# Tuning a minibinder, one variant at a time

The target was an arsenate reductase-like glutaredoxin family protein from Cytophagales.

Target sequence: MLSEGEFLFIYNSNQLEDKRARGYAITIDKLKINEIDIHKDHLTPKQIAEIADILDVSIGDLYREGSRSAYEQFTDEELIKVLAQDASKMRTPIVLSKEASFFVGSSFELIKEKLETYEIQEEHANKSER

Starting minibinder: QPSVSEVDFKSPEAVEEYFLQLADEKKRNGGKVARSAEEFDALEALTREYGAGEDAEFLLVGLLPRLRAAAQ

A model of the two together, with the target as the first chain:
């Protein structure tokens, strides 16, 4: 899924907040951003599983709404099938890269901080481990 | 080529869509946008007139500086 030095921006063009985040993200000159619009091209079950794995979250954590206990009643396969069939249920936007992967918040300041300073965030994490 | 004066801005949503189209143009054109400084000045003025509140701040603080810097 991930190429070195590239960022994957997963968004839903039917969501206004996602379109805003995308608009900002693609203005960043230093990042090579590949896009997936899940409204136009639904994610496959394999892709959904890989997204959760890269983010290090449960499949239920990919859902936009709902209680955590409700998701515990279902298998991962059942939860993945719903997201593959209904893109509106998926929590987006998502940024995936070999350096950092995270959910994008809705405020433009958080989008800016996460996308422009990911190298600083990576360096800060490395300093904390040393 | 379309300019700010050629677009019928009937709402704050139309202003925002114009900004997003410029972001797309920048991506397609290797980081360049075919708009003059005067066109960006006009766009800024329209944004301040129509886009009050959080949406105007996003456009004026988040997008406009990057798009101006990409002007050809």
């Amino acid at each position: 899924m991930l190429s070195e030095g590239e960022f994957l921006f997963i968004y839903n063009s039917n969501q206004l907040e996602d379109k805003r985040a995308r608009g900002y993200a693609i203005t960043i000159d230093k990042l090579k951003i590949n896009e997936i619009d899940i409204h136009k091209d639904h994610l496959t079950p394999k892709q959904i599983a890989e997204i959760a794995d890269i983010l290090d979250v449960s499949i239920g954590d990919l859902y936009r709404e709902g209680s955590r206990s409700a998701y515990e009643q279902f298998t991962d396969e059942e939860l993945i099938k719903v997201l593959a069939q209904d893109a509106s249920k998926m929590r987006t936007p998502i940024v995936l890269s070999k350096e950092a992967s995270f959910f994008v918040g809705s405020s433009f300041e958080l989008i800016k901080e996460k996308l422009e300073t990911y190298e600083i965030q990576e360096e800060h994490a490395n300093k904390s481990e040393r | 080529q379309p300019s700010v004066s050629e677009v019928d801005f009937k709402s704050p949503e139309a202003v925002e869509e114009y900004f997003l189209q410029l972001a797309d143009e920048k991506k397609r054109n290797g980081g360049k946008v075919a708009r003059s400084a005067e066109e960006f000045d006009a766009l800024e003025a329209l944004t301040r007139e129509y886009g009050a509140g959080e949406d105007a701040e996003f456009l004026l603080v988040g997008l406009l500086p990057r798009l101006r810097a990409a002007a050809q």

All structures and outcomes here came from computational predictions, not measurements.

## 1. p.Glu49Lys

Binder Glu49, in helix 2, had no lasting contact with the target. Predicted binding after p.Glu49Lys was about unchanged. Lys49 made no steady contact either, which may explain why reversing the charge mattered little. Although binder Arg66 gained a hydrogen bond to target Tyr24, the starting sequence remained the working design.

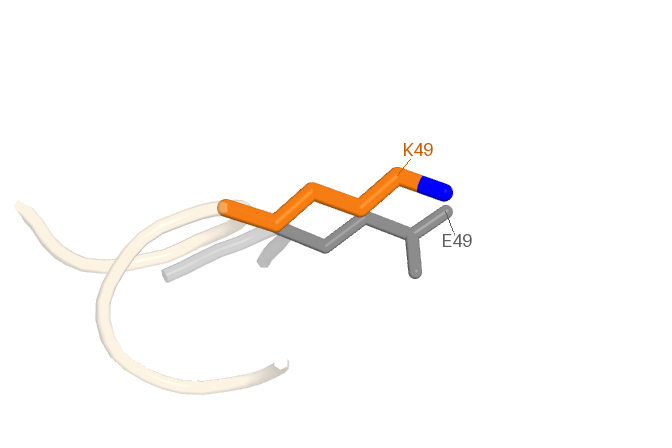
The p.Glu49Lys site, with the old side chain gray and the new one orange; target residues, blue in other close-ups, are too distant to appear. Dashes in these pictures mark polar contacts in a single prediction; only those that persist from model to model count as bonds in the text.

## 2. p.Arg66Gln

In helix 3, binder Arg66 lay against target Thr27 and formed a salt bridge with target Glu116. If p.Arg66Gln were made, the prediction indicated, binding would probably be compromised. The variant could not be placed reliably and was dropped. Neutral glutamine cannot form that salt bridge, a plausible cause.

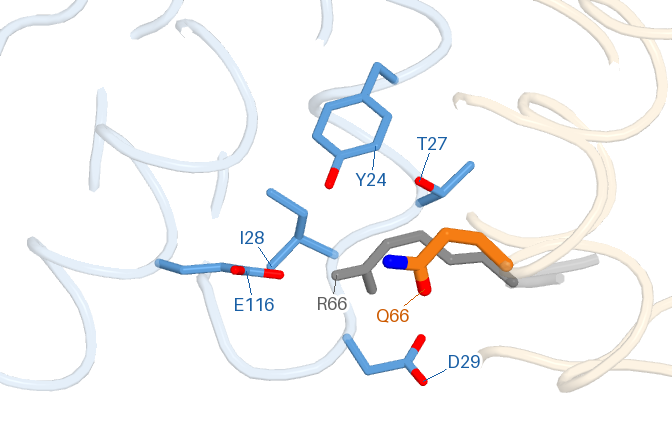
p.Arg66Gln with target Tyr24, Thr27 and Glu116.

## 3. p.Lys26Tyr/p.Tyr50His

Binder Lys26, in helix 1, paired with target Asp29 and hydrogen-bonded to the backbone of target Thr27. Binder Tyr50, in helix 2, had no steady partner. Together, the replacements yielded a far looser predicted binder, which was discarded. Its position was uncertain. Losing the lysine's charge may have hurt, but neither change was tested alone.

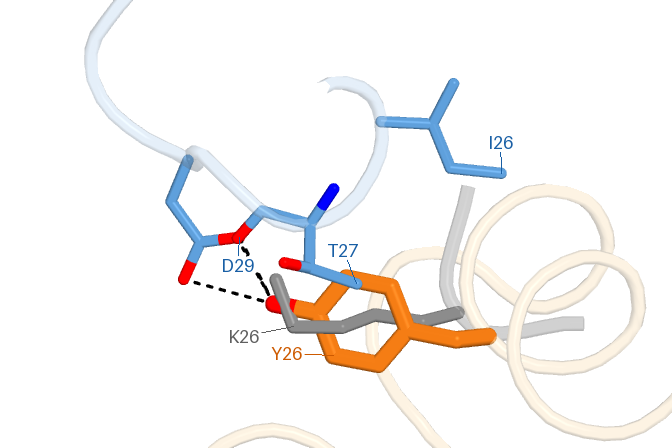
p.Lys26Tyr with target Ile26, Thr27 and Asp29.

## 4. p.Ala14Gln/p.Leu20Phe/p.Tyr50Phe/p.Gly51Ala

Of these binder residues, only Leu20 in helix 1 consistently touched the target, at Lys19. The combination enhanced predicted affinity and became the working design.

Phe20 spread across target Lys19, Arg20 and Gly23, and binder Arg66 gained a hydrogen bond to target Thr27. The other new residues made no steady contacts. An aromatic ring plausibly suits the long lysine and arginine side chains and the space over a glycine, though Phe20 cannot be given the credit on its own.

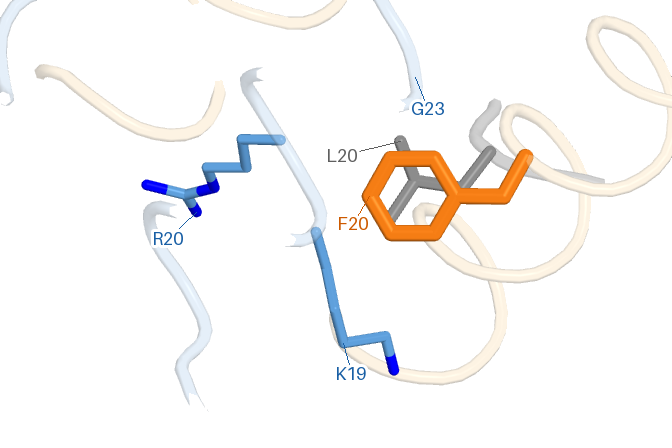
p.Leu20Phe with target Lys19, Arg20 and Gly23.

## 5. p.Pro12Phe/p.Ala42Val

Neither binder Pro12 in helix 1 nor Ala42 in helix 2 steadily touched the target. With both replaced, the modelled interaction was severely undermined, and the variant was rejected. No dependable arrangement emerged, and the contacts do not explain the loss.

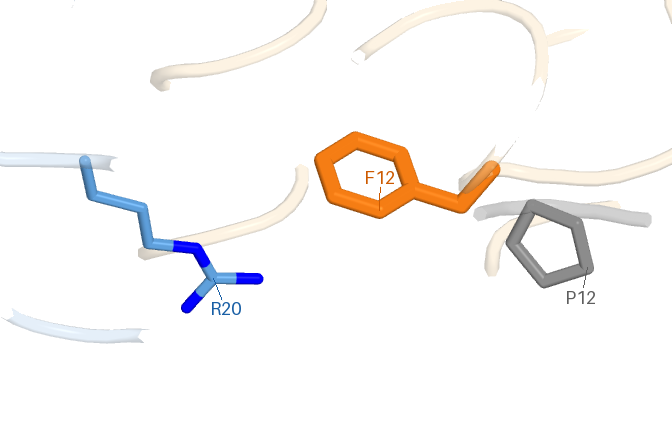
p.Pro12Phe, overlaid on the earlier design's pose, with target Arg20.

## 6. p.Glu17Tyr/p.Lys26Asn/p.Phe58Met/p.Arg66Lys

Binder Glu17 paired with target Lys19, binder Lys26 with target Asp29, and binder Arg66 with target Glu116 and Glu119. Binder Phe58, in helix 3, rested on target Arg20 and Phe108. Predicted binding after these replacements was greatly reduced, and they were abandoned. The complex was poorly defined, perhaps because two charges and an aromatic ring disappeared at once.

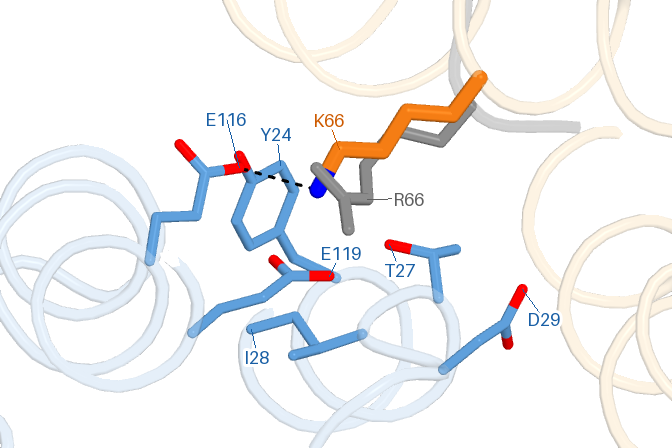
p.Arg66Lys with target Tyr24, Thr27, Glu116 and Glu119.

## 7. p.Glu17Ala

Binder Glu17 reached from helix 1 to form a salt bridge with target Lys19. With alanine there, binding would be expected to suffer. Ala17 made no lasting target contact, suggesting that the charge pair was useful. Glutamate stayed.

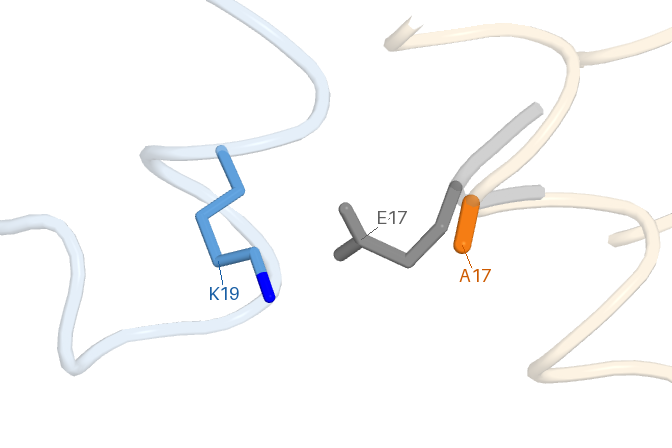
p.Glu17Ala with target Lys19.

## 8. p.Glu17Gln/p.Glu57Leu/p.Gly62Trp/p.Arg66Leu

Binder Glu17 paired with target Lys19. In binder helix 3, Glu57 had no steady partner, Gly62 grazed target Tyr24 and Phe108, and Arg66 engaged target Tyr24, Thr27, Ile28, Glu116 and Glu119. Applied together, the replacements yielded a much looser predicted binder and were not kept. No trustworthy placement was found. Lost salt bridges or crowding by tryptophan could have been responsible.

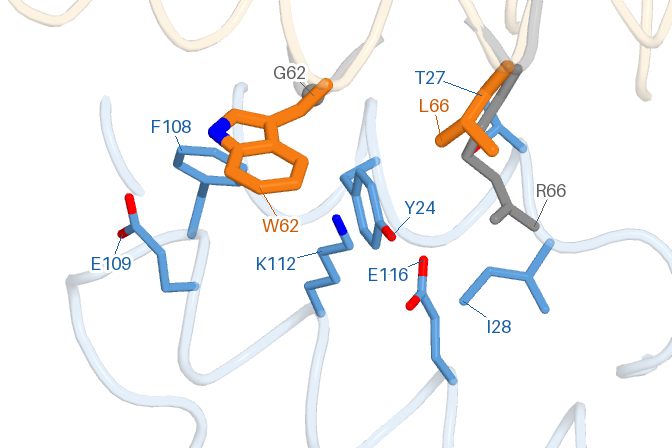
p.Gly62Trp/p.Arg66Leu, overlaid on the earlier design's pose, with target Tyr24, Thr27, Phe108, Lys112 and Glu116.

## 9. p.Glu16Asp

Binder Glu16, in helix 1, lay along target Arg20 and formed a salt bridge with it. The replacement reduced predicted affinity and was set aside.

Asp16 kept the bridge but lost the packing. Nearby, binder Phe20 traded target Gly23 for Leu16 and binder Asp55 settled against target Arg20, while binder Arg66 lost target Glu119. Charge alone seemed insufficient: glutamate's extra methylene probably improved the fit.

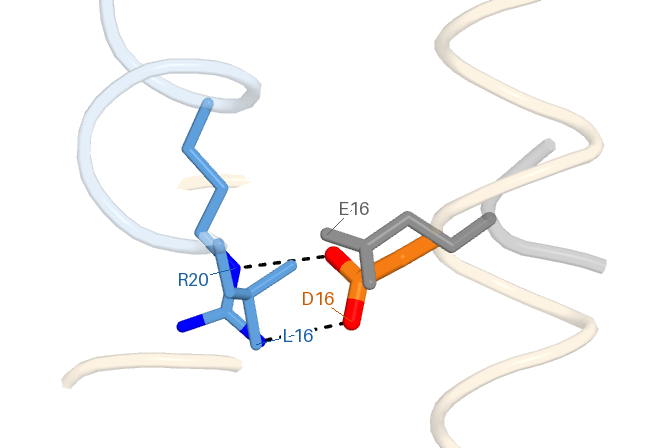
p.Glu16Asp with target Leu16 and Arg20.

## 10. p.Pro12Phe/p.Gln14Ala/p.Lys26Tyr/p.Lys27Arg

In binder helix 1, Pro12 and Gln14 had no steady partners. Lys26 held target Thr27 and Asp29, while Lys27 touched target Ile26, hydrogen-bonded to the target's Ile33 backbone and paired with its Glu35. These replacements badly undermined the predicted interaction and were dropped.

Phe12 only brushed target Arg20, Arg27 preserved the lysine's contacts, and Tyr26 exchanged the salt bridge for packing and a hydrogen bond. Target Arg20 lost its bridge to binder Asp55 and its packing with binder Glu16, and binder Phe20 left target Gly23. Weaker charge pairing may have contributed.

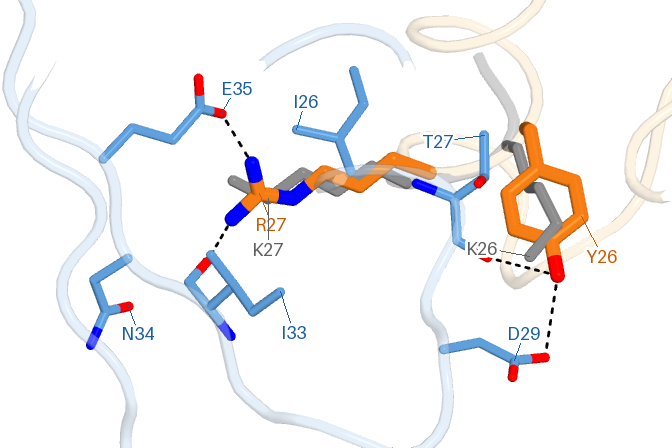
p.Lys26Tyr/p.Lys27Arg with target Ile26, Thr27, Asp29, Ile33 and Glu35.

## 11. p.Phe58Gln/p.Leu67Asp

In binder helix 3, Phe58 sat against target Arg20 and Phe108, and Leu67 skimmed target Thr27. Computed binding after this pair fell sharply, so neither was retained. The binder had no clear position. Making both hydrophobic residues polar may have disrupted the interface or the binder's own fold.

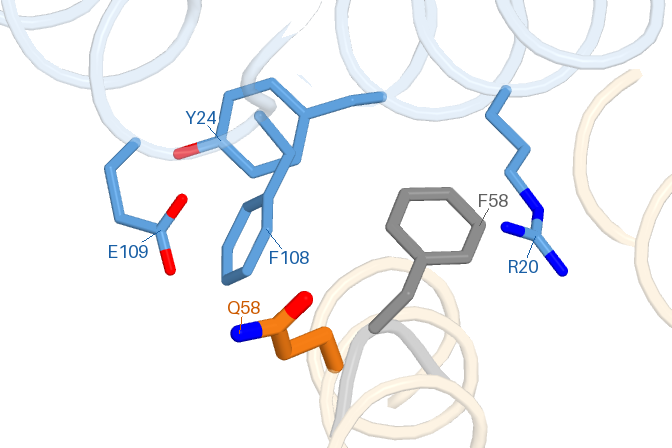
p.Phe58Gln, overlaid on the earlier design's pose, with target Arg20, Tyr24 and Phe108.

## 12. p.Glu16Tyr

Binder Glu16 offered target Arg20 both packing and an opposite charge. Were tyrosine put there, modelled binding would probably weaken. Tyr16 touched and hydrogen-bonded to the arginine but formed no salt bridge. Binder Phe58 gained target Tyr24, while binder Arg66 lost contact with target Ile28 and a hydrogen bond to target Thr27. Taken with p.Glu16Asp, this suggested a need for both charge and reach, and Glu16 remained.

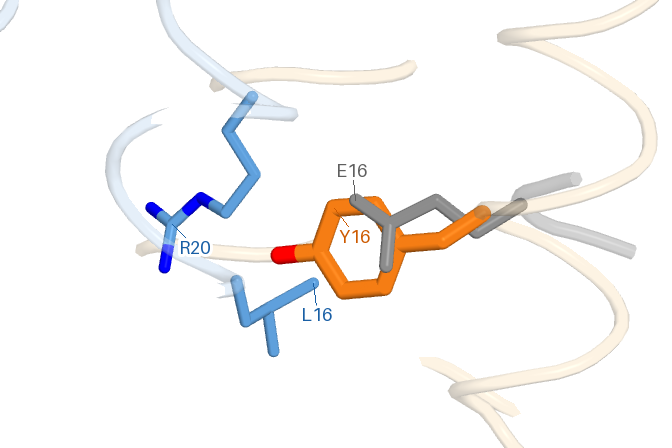
p.Glu16Tyr with target Leu16 and Arg20.

## 13. p.Thr47Val

Binder Thr47, in helix 2, made no consistent target contact. The replacement yielded a tighter predicted binder, the new working design.

Val47 had no steady target partner either. Binder Glu57 came against target Phe108, while binder Phe20 lost target Gly23 and binder Arg66 lost a hydrogen bond to target Thr27. These shifts do not clearly explain the gain. Exchanging a hydroxyl for a methyl may have improved packing within the binder.

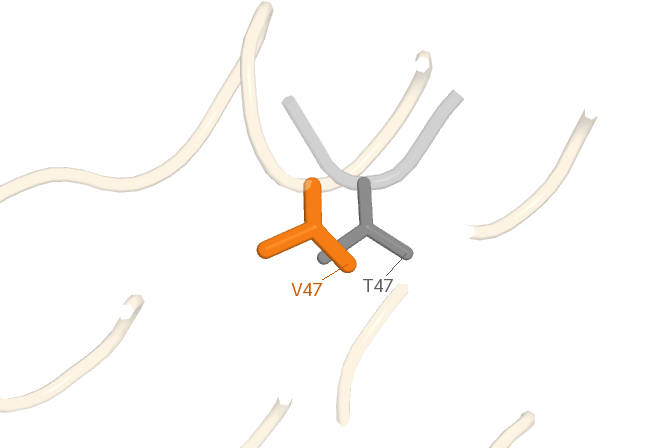
p.Thr47Val, with no target residue near enough to draw.

## 14. p.Pro12Ala/p.Gly62Asp

Binder Pro12 lacked a steady partner, and Gly62 in helix 3 only grazed target Tyr24 and Phe108. The pair enhanced predicted affinity and was carried forward.

Asp62 rested on target Tyr24 and formed a salt bridge with target Lys112, while Ala12 made no lasting contact. Binder Glu57 lost target Phe108 but also escaped the like charge of target Glu109. Better charge matching is a likely reason, although the two replacements were not separated.

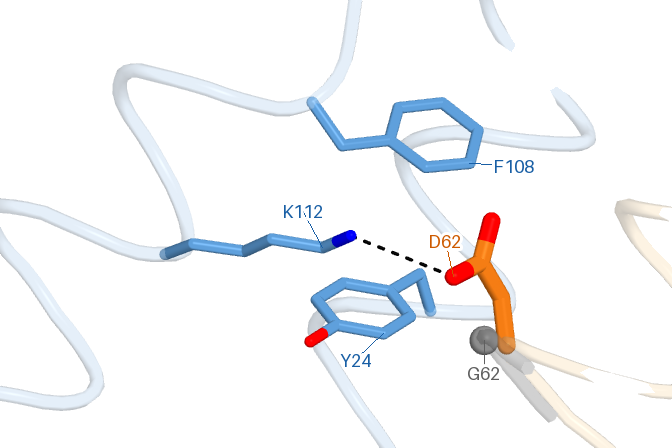
p.Gly62Asp with target Tyr24, Phe108 and Lys112.

## 15. p.Glu17Gln/p.Lys27Val/p.Phe58Glu/p.Asp62Lys

Binder Glu17, Lys27 and Asp62 paired with target Lys19, Glu35 and Lys112, respectively, and binder Phe58 touched target Arg20 and Phe108. With these replacements, the computed interaction was heavily undermined. The variant found no convincing orientation and was discarded. It probably suffered from losing those pairings and the ring, and from putting a positive charge near target Lys112.

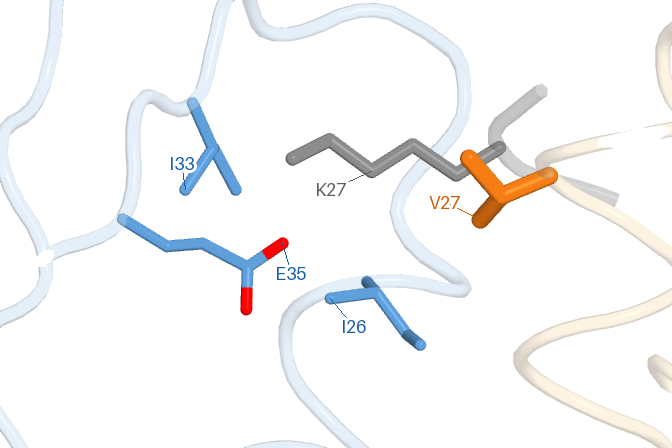
p.Lys27Val with target Ile26, Ile33 and Glu35.

## 16. p.Phe20Tyr/p.Asp24Ala/p.Lys27Leu/p.Arg66Ser

Binder Phe20 covered target Lys19 and Arg20, while binder Asp24, Lys27 and Arg66 bridged to target Arg22, Glu35 and Glu116, respectively. Predicted binding after these changes was far weaker, so the working design stood. The new contacts could not be read reliably, but removing charges from both binding helices is a plausible explanation.

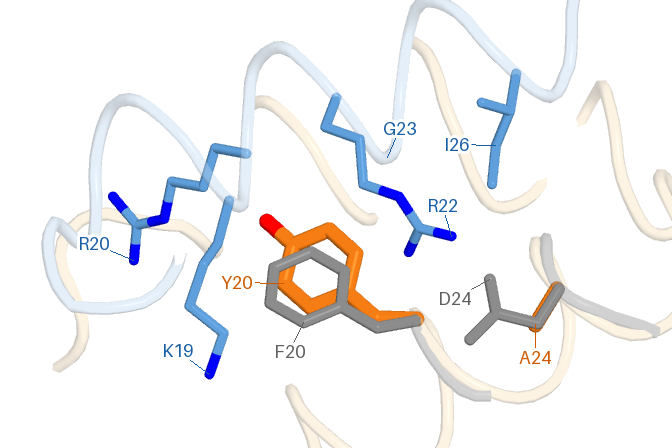
p.Phe20Tyr/p.Asp24Ala, overlaid on the earlier design's pose, with target Lys19, Arg20 and Arg22.

## 17. p.Lys26Arg/p.Lys27His

These neighbouring binder lysines paired with target Asp29 and Glu35, respectively. If both were replaced, binding would be expected to deteriorate greatly, and the lysines stayed.

Arg26 reproduced the old contacts. His27 still touched target Ile26 but lost the target's Ile33 backbone and Glu35. Elsewhere, binder Leu63 lost target Tyr24, though binder Phe20 gained target Leu16 and binder Arg66 bonded to the target's Thr27 backbone. Histidine, shorter and mostly neutral, is the likelier cause, but it was not tested alone.

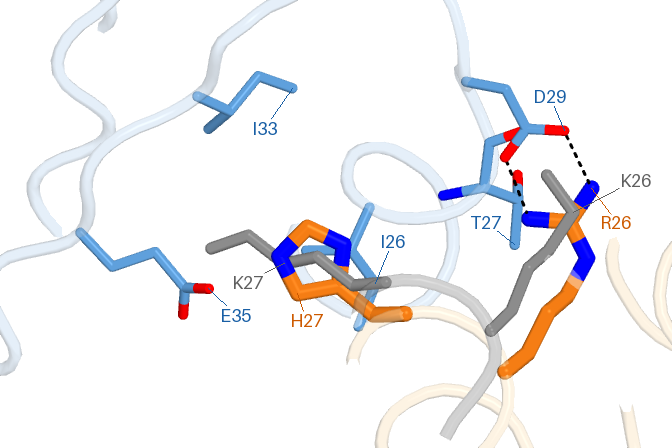
p.Lys26Arg/p.Lys27His with target Ile26, Thr27, Asp29, Ile33 and Glu35.

## 18. p.Phe58His

Binder Phe58 leaned from helix 3 onto target Arg20 and Phe108. The replacement yielded a looser predicted binder and was rejected. His58 kept only the arginine contact, suggesting that a smaller, more polar ring was a poorer partner for target Phe108.

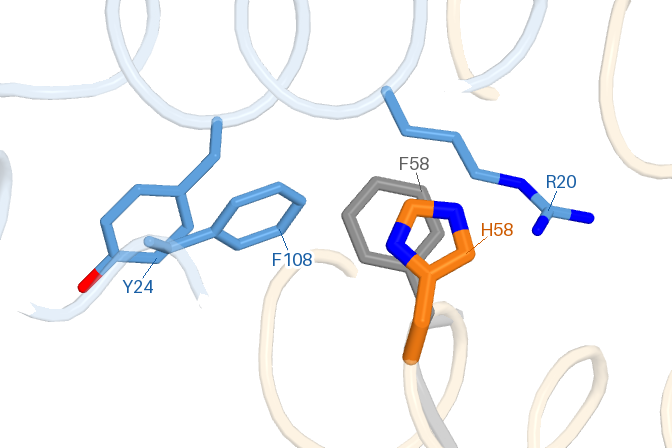
p.Phe58His with target Arg20, Tyr24 and Phe108.

## 19. p.Ala23Arg

Binder Ala23, in helix 1, nestled against target Ile26. The replacement sharply reduced predicted affinity and was not adopted. No reliable complex emerged, probably because arginine was too large for a place where the helices approached closely.

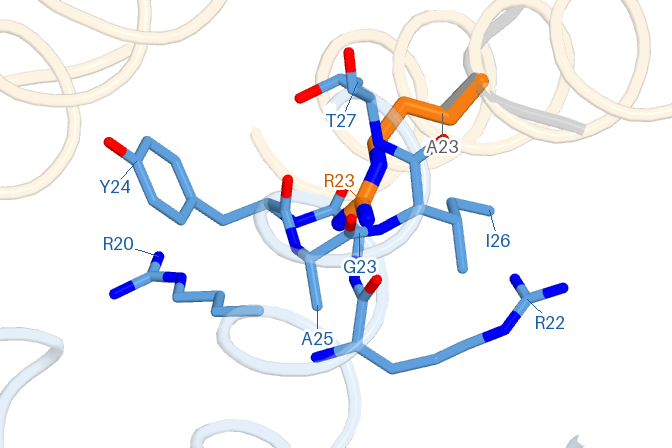
p.Ala23Arg, overlaid on the earlier design's pose, with target Arg22, Gly23, Ile26 and Thr27.

## The final design

Variant 14 was the best overall, with far better predicted binding than the start. It carried p.Pro12Ala/p.Ala14Gln/p.Leu20Phe/p.Thr47Val/p.Tyr50Phe/p.Gly51Ala/p.Gly62Asp, and its interface was modelled with confidence.

Final sequence: QPSVSEVDFKSAEQVEEYFFQLADEKKRNGGKVARSAEEFDALEALVREFAAGEDAEFLLVDLLPRLRAAAQ

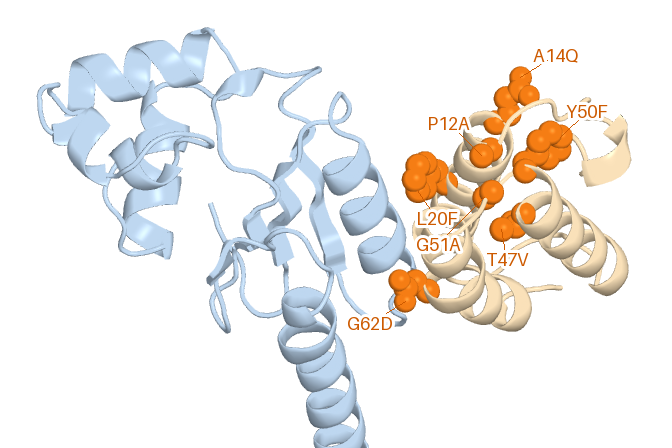
The final complex, with the target pale blue, the binder pale orange and side chains that differ from the start as orange spheres.

## What this target wants from a binder

Along binder helix 1, the predictions favored acids facing the target's basic helix: Glu16 for target Arg20, Glu17 for target Lys19 and Asp24 for target Arg22. Between them sat aromatic Phe20 and small Ala23. Farther along, long positive side chains at binder positions 26 and 27 met target Asp29 and Glu35 and bonded to the target backbone.

On binder helix 3, they favored hydrophobic Phe58 against target Arg20 and Phe108, and Arg66 spanning target Tyr24, Thr27 and Glu116. Binder Asp55 and Asp62 paired with target Arg20 and Lys112, and binder Leu63 touched target Tyr24. Away from the interface, valine was preferred to threonine at binder position 47.

Single replacements gave the clearest predicted warnings for the binder: avoid shortening or neutralizing Glu16, removing the charge of Glu17 or Arg66, putting a bulky residue at position 23, or making Phe58 more polar. Every variant that removed several salt-bridging charges together was predicted to fare far worse.